Designing a minibinder for a putative Entamoeba thioredoxin

The target is a putative thioredoxin from Entamoeba.

Target sequence: MEIKEQQEFLNTISNGRTIVFYHSSSCPSCRSIEPFFDEQVKLCQNEQLQFLKVNITDFPEIAQENNIRSVPTFVSYVNGVSTKRFTGAYRDEVERMISKNIKMLNE

Starting binder: SEEEFLEEMLEAVKNVLEEVAQGQNVDKAVDNIKKVVEVIIEQVKDPKKQIEFIKEALELLKKYRGPEHEEVWEKIEKYLEEALKEAKKAAN

In silico complex, binder last:
Amino acid sequence: MEIKEQQEFLNTISNGRTIVFYHSSSCPSCRSIEPFFDEQVKLCQNEQLQFLKVNITDFPEIAQENNIRSVPTFVSYVNGVSTKRFTGAYRDEVERMISKNIKMLNE
Amino acid sequence: SEEEFLEEMLEAVKNVLEEVAQGQNVDKAVDNIKKVVEVIIEQVKDPKKQIEFIKEALELLKKYRGPEHEEVWEKIEKYLEEALKEAKKAAN
Repeated sequence: MEIKEQQEFLNTISNGRTIVFYHSSSCPSCRSIEPFFDEQVKLCQNEQLQFLKVNITDFPEIAQENNIRSVPTFVSYVNGVSTKRFTGAYRDEVERMISKNIKMLNE
Repeated sequence: SEEEFLEEMLEAVKNVLEEVAQGQNVDKAVDNIKKVVEVIIEQVKDPKKQIEFIKEALELLKKYRGPEHEEVWEKIEKYLEEALKEAKKAAN
């Protein structure tokens, strides 16, 4: 889900497990990885894992508060607490982040 | 597992402390540490595991503590020490 308001971001990450894809409009790497991320989200059958997209140009306050210095960046949140992150258009890292969160939810 | 959850939360503590040491998000650091500990207390039922987590957080504090932002380091330390004391009182 591409957020349209800061409150959507805050409400979503506050409970459960959320993966956030930070991107910008002028980011070729973001365009390269986004279709893969979208497909992984569609294939994810665990409804308890939440997915957000945040455009850092539209939400510079969110980017600053979460120390997002470059895009694409993926951050995992557990009950509002950021735990893991990586920067770069790496398909294997996207898969790994999703798989770990699914494993934690199924335990 | 609960062990993997504790590792995730300890990574969160490490991230906050590293940022303070780099002069980043210093004004939010105390609240961010409090949020992590509050999550542990709410979701980890074993007081002994709560105690171990807080002790590990204090070790990370010693590791990352630097010469700048002393007031923030002191507030984090005081909070963690009080949280440890409360967790010990809840244990048998």

All structures and binding changes here are computed predictions, not measurements.

Q: Would I regret ordering a binder with serine 1 to asparagine, glutamate 11 to tyrosine, lysine 35 to tyrosine and valine 36 to isoleucine?

A: Probably; predicted binding is far worse. Originally, Ser1 makes a backbone hydrogen bond to target Glu107, Glu11 grazes target Thr83, and Lys35 and Val36 rest against target Val81. Extra bulk may crowd Val81, but the variant has no reliable modelled pose to show this.

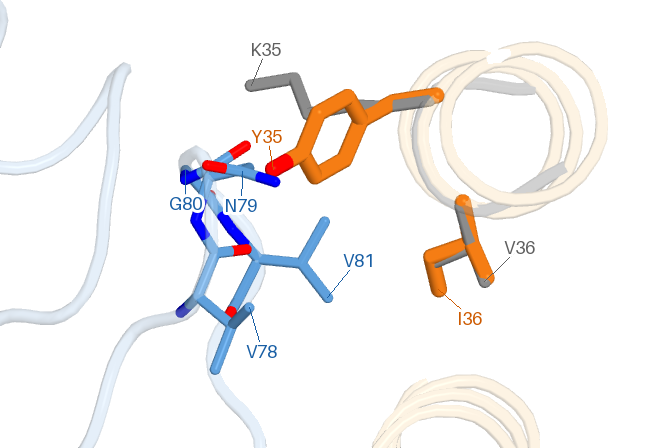
Lysine 35 to tyrosine and valine 36 to isoleucine, overlaid on the earlier pose, with old side chains gray, new ones orange and target Val78 to Val81 blue. Throughout, dashed lines are the polar contacts of just the one model drawn; a bond that most other predictions lack is treated as absent in the text.

Q: Is glutamate 4 to alanine predicted to improve on the starting design?

A: Yes, and it is kept. Glu4, on the binder's first helix, forms a salt bridge with target Lys103 but lies near the negative target Glu107. Alanine gives up both while still touching target Met104, suggesting that the repulsion outweighs the bridge.

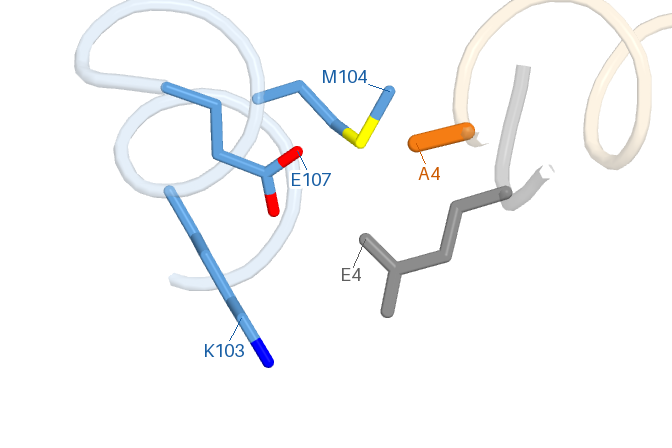
Glutamate 4 to alanine, beside target Lys103, Met104 and Glu107.

Q: Would you expect alanine 4 to glutamate, phenylalanine 5 to tyrosine, alanine 12 to glycine and glutamate 19 to aspartate to destabilise the complex?

A: No, it is predicted to be stabilised, and all four carry forward. Tyr5 keeps the ring against target Val78 and adds a hydrogen bond to target Asn79. Asp19 hydrogen-bonds to target Asn67, whereas Glu19 has no steady partner in the preceding design. Glu4 regains its charged neighbours, and position 12 stays marginal. The new hydrogen bonds may explain the gain, though neither is tested alone.

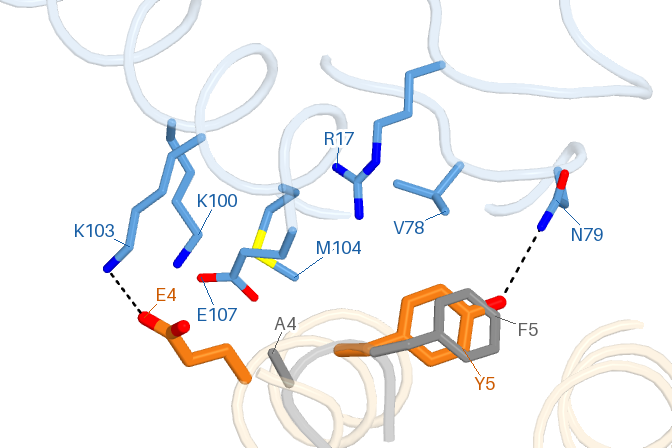
Alanine 4 to glutamate and phenylalanine 5 to tyrosine, near target Val78, Asn79, Lys103 and Glu107.

Q: Do methionine 9 to glutamine, glutamine 24 to glutamate, asparagine 25 to alanine and asparagine 32 to glutamate improve or worsen binding?

A: They greatly worsen predicted binding, leaving no dependable pose. Beforehand, Met9 covers target Val78 and Val81, loop residues Gln24 and Asn25 lie by target Arg69 and Glu65, and Asn32 has no steady partner. A polar amide against the two valines is one plausible cause.

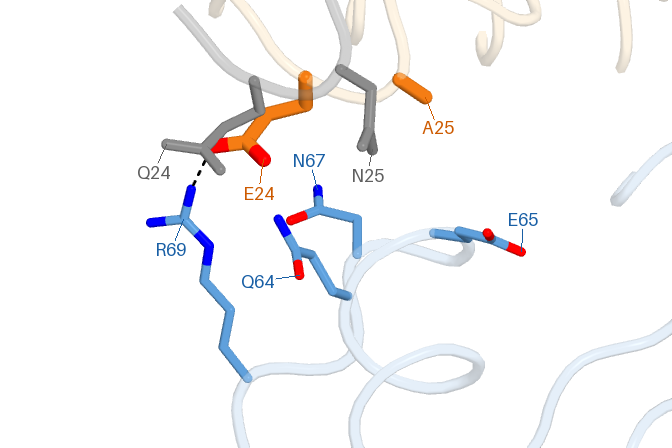
Glutamine 24 to glutamate and asparagine 25 to alanine, near target Glu65, Asn67 and Arg69.

Q: Would glutamate 11 to aspartate and lysine 35 to asparagine compromise the binder's hold?

A: Unlikely; the predicted hold is about the same, and neither is kept. Asp11 stays against target Thr83 and adds a salt bridge to target Lys84, without evident benefit. Position 35 only skims the target either way.

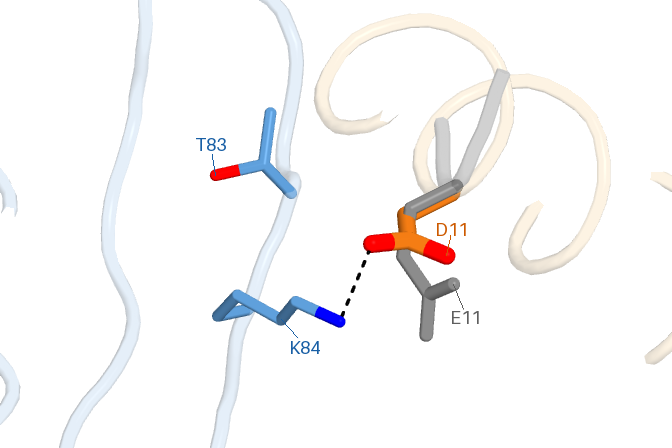
Glutamate 11 to aspartate, beside target Thr83 and Lys84.

Q: Is glutamate 4 to aspartate something I'd regret ordering?

A: Probably; predicted binding gets worse. The shorter acid still touches target Met104 but loses the bridge to target Lys103. It remains near target Glu107, apparently keeping the repulsion without the compensation.

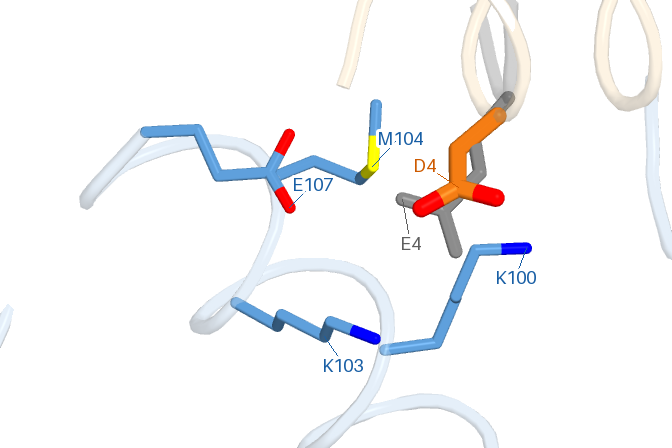
Glutamate 4 to aspartate, beside target Lys103, Met104 and Glu107.

Q: Are glutamate 4 to aspartate, glutamate 8 to arginine, aspartate 19 to glutamate and glutamine 43 to glutamate predicted to improve on the best design so far?

A: No, they are a large step backward, with no trustworthy pose. Glu8 normally pairs with target Arg17, which an arginine would probably repel. The links from Glu4 to target Lys103 and Asp19 to target Asn67 are also at risk, while Gln43 has little contact to lose.

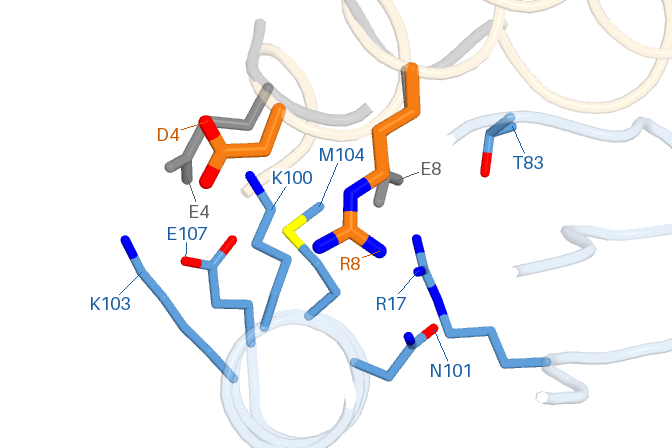
Glutamate 8 to arginine and glutamate 4 to aspartate, overlaid on the earlier pose near target Arg17 and Lys103.

Q: Would you expect valine 36 to methionine to destabilise the complex?

A: Yes, severely, according to the prediction. Both side chains reach target Val81 from the second helix, but with methionine, Asp19 and Asn25 lose their packing against target Asn67 and Glu65. The longer chain may nudge the binder out of position.

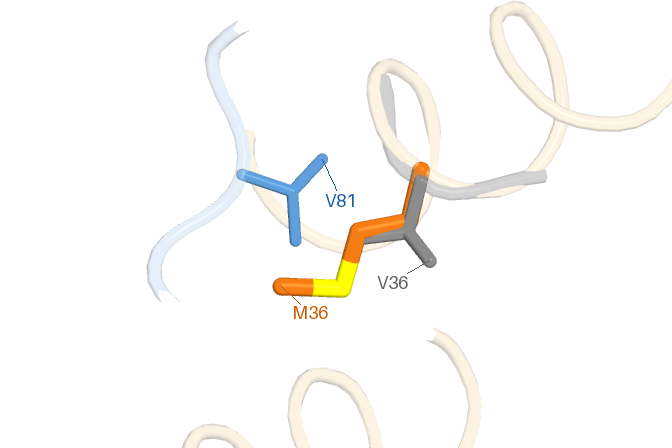
Valine 36 to methionine, beside target Val81.

Q: Does glutamine 43 to phenylalanine improve or worsen binding?

A: Neither; it is predicted to be neutral and is dropped. The ring settles against target Asn79, which glutamine only brushes, but covering a polar amide may offer little reward.

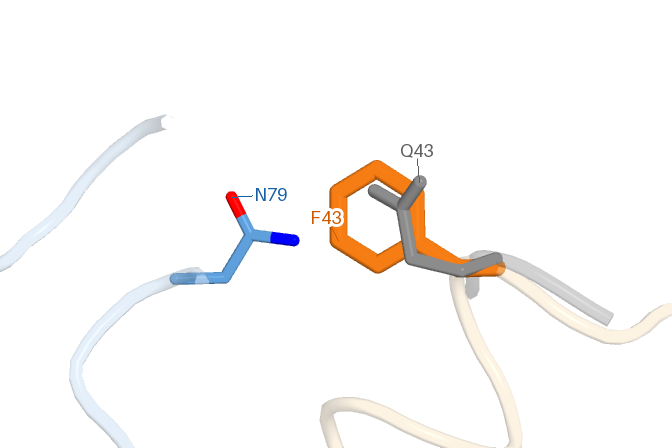
Glutamine 43 to phenylalanine, beside target Asn79.

Q: Would tyrosine 5 to isoleucine compromise the hold on the target?

A: Unlikely; the modelled hold is roughly unchanged, so tyrosine stays. Isoleucine leaves target Val78 and Asn79 for target Met104. That hydrophobic contact, with shifts elsewhere, may offset the lost packing and hydrogen bond.

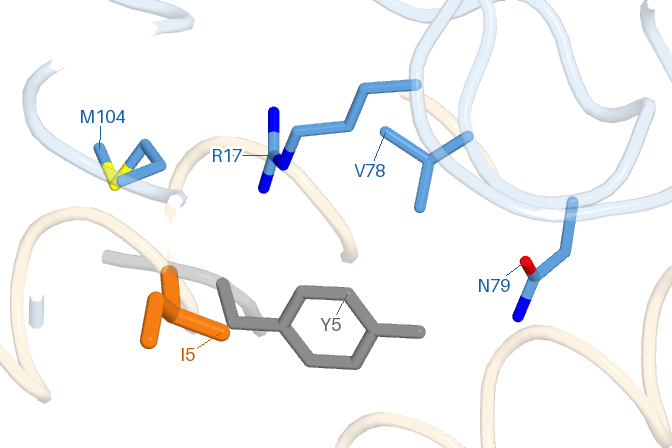
Tyrosine 5 to isoleucine, among target Val78, Asn79 and Met104.

Q: Would I regret ordering glutamate 8 to asparagine?

A: Probably; predicted binding falls sharply, and no convincing pose emerges. The shorter, neutral amide cannot reproduce the salt bridge to target Arg17. As the only replacement, it points to that pairing as an anchor.

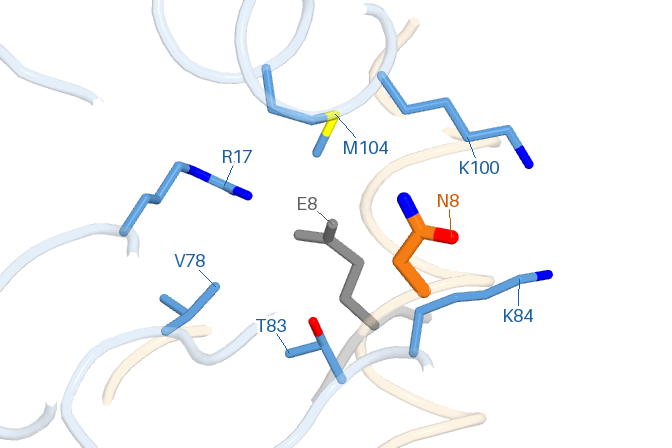
Glutamate 8 to asparagine, near target Arg17, Thr83 and Lys100.

Q: Is the variant with asparagine 25 to glycine and alanine 87 to valine predicted to beat the best design so far?

A: Yes, and both carry forward. Loop position 25 trades packing against target Glu65 for a backbone hydrogen bond to target Asn67, perhaps helped by glycine's flexibility. The first helix also gains packing against target Lys84, Arg85 and Lys100. Position 87, on the fourth helix, makes no lasting target contact, though it could contribute indirectly.

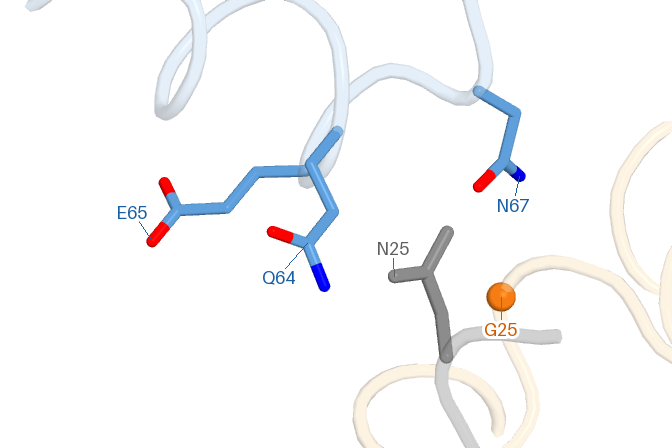
Asparagine 25 to glycine, beside target Gln64, Glu65 and Asn67.

Q: Would you expect glutamate 8 to isoleucine and methionine 9 to tyrosine to destabilise the complex?

A: Yes, the predicted loss is large, and the pose becomes uncertain. Ile8 has no charge to pair with target Arg17, and a rigid ring may fit poorly where Met9 meets target Val78 and Val81.

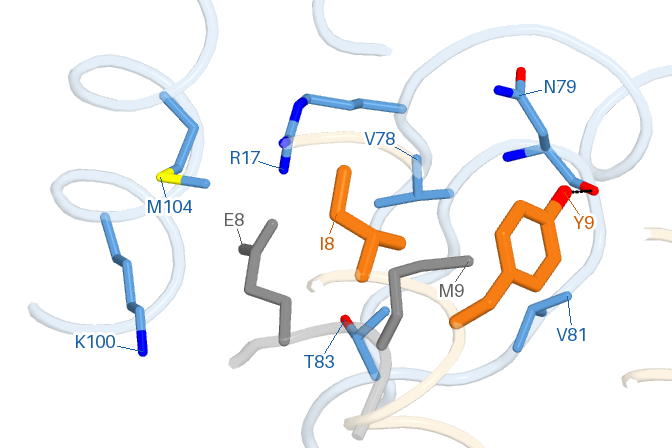
Glutamate 8 to isoleucine and methionine 9 to tyrosine, near target Arg17, Val78 and Val81.

Q: Do glutamate 4 to alanine, methionine 9 to isoleucine, valine 36 to alanine and lysine 49 to leucine improve or worsen binding?

A: They improve predicted binding, and all are kept. Ala4 again sheds both the bridge to target Lys103 and the like charge near target Glu107. Ile9 preserves hydrophobic contact with target Val78 and Val81, and Ala36 still reaches the latter. Position 49 stays off the interface. Only Ala4 has support from a single replacement.

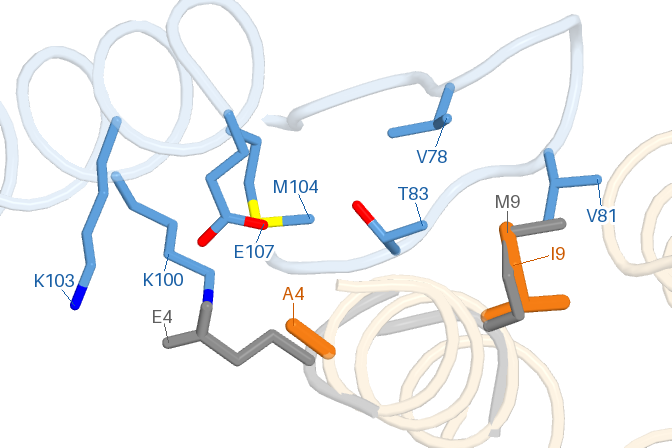
Glutamate 4 to alanine and methionine 9 to isoleucine, near target Val78, Val81, Met104 and Glu107.

Q: Would glutamine 24 to serine loosen the binder's hold?

A: Unlikely; the computed hold is much the same, so glutamine remains. This loop position exchanges packing against target Arg69 for a hydrogen bond to target Asn67, apparently an even trade.

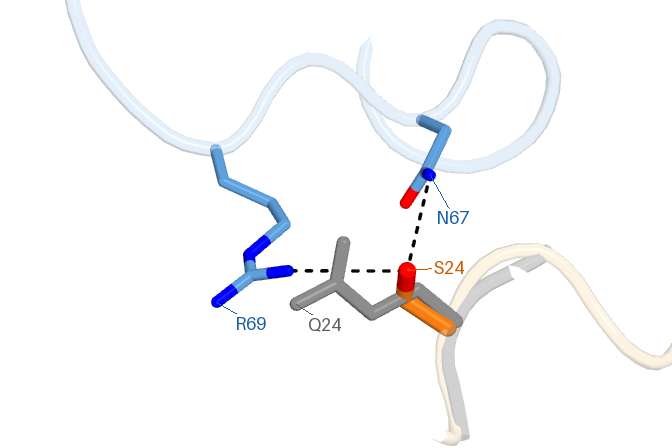
Glutamine 24 to serine, beside target Asn67 and Arg69.

Q: Would I regret ordering tyrosine 5 to lysine, glutamate 8 to aspartate, aspartate 19 to proline and glutamine 24 to asparagine?

A: Probably; predicted binding is far worse. Asp8 keeps the bridge to target Arg17, but Lys5 abandons target Val78 and Asn79, and Asn24 scarcely reaches target Arg69. Pro19 forfeits a hydrogen bond to target Asn67 and a salt bridge to target Arg85, and may also distort the first helix.

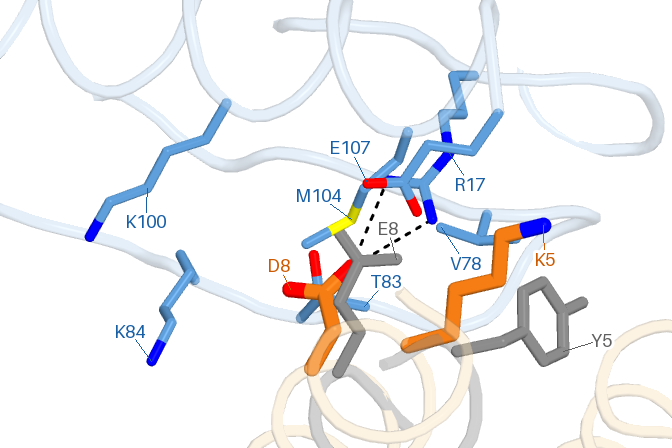
Glutamate 8 to aspartate and tyrosine 5 to lysine, near target Arg17, Val78 and Met104.

The best design overall carries Ala4, Tyr5, Ile9, Gly12, Asp19, Gly25, Ala36, Leu49 and Val87, and is predicted to bind far better than the start.

Final binder: SEEAYLEEILEGVKNVLEDVAQGQGVDKAVDNIKKAVEVIIEQVKDPKLQIEFIKEALELLKKYRGPEHEEVWEKIEKYLEEALKEVKKAAN

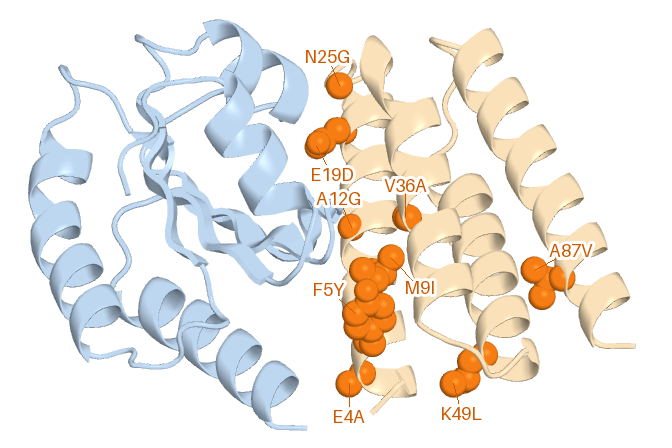
The final complex, with the target pale blue, the binder pale orange and side chains that differ from the start as orange spheres.

The predictions favor a first helix with glutamate at position 8 facing target Arg17, and methionine or isoleucine at 9 against target Val78 and Val81. Tyrosine and isoleucine serve about equally at 5, while alanine suits 4, near target Met104 and Glu107. On the second helix, position 36 appears to need a small nonpolar side chain against target Val81. Binder Asp19 and Gly25, near target Asn67, belong to improved variants, though neither is tested alone.

The predictions argue against removing or reversing the binder's charge at 8, and against aspartate at 4 or methionine at 36. Glutamine or tyrosine at 9, lysine at 5 and proline at 19 are suspect, but only from combined replacements. New contacts at binder positions 11, 24 and 43 bring no clear predicted gain.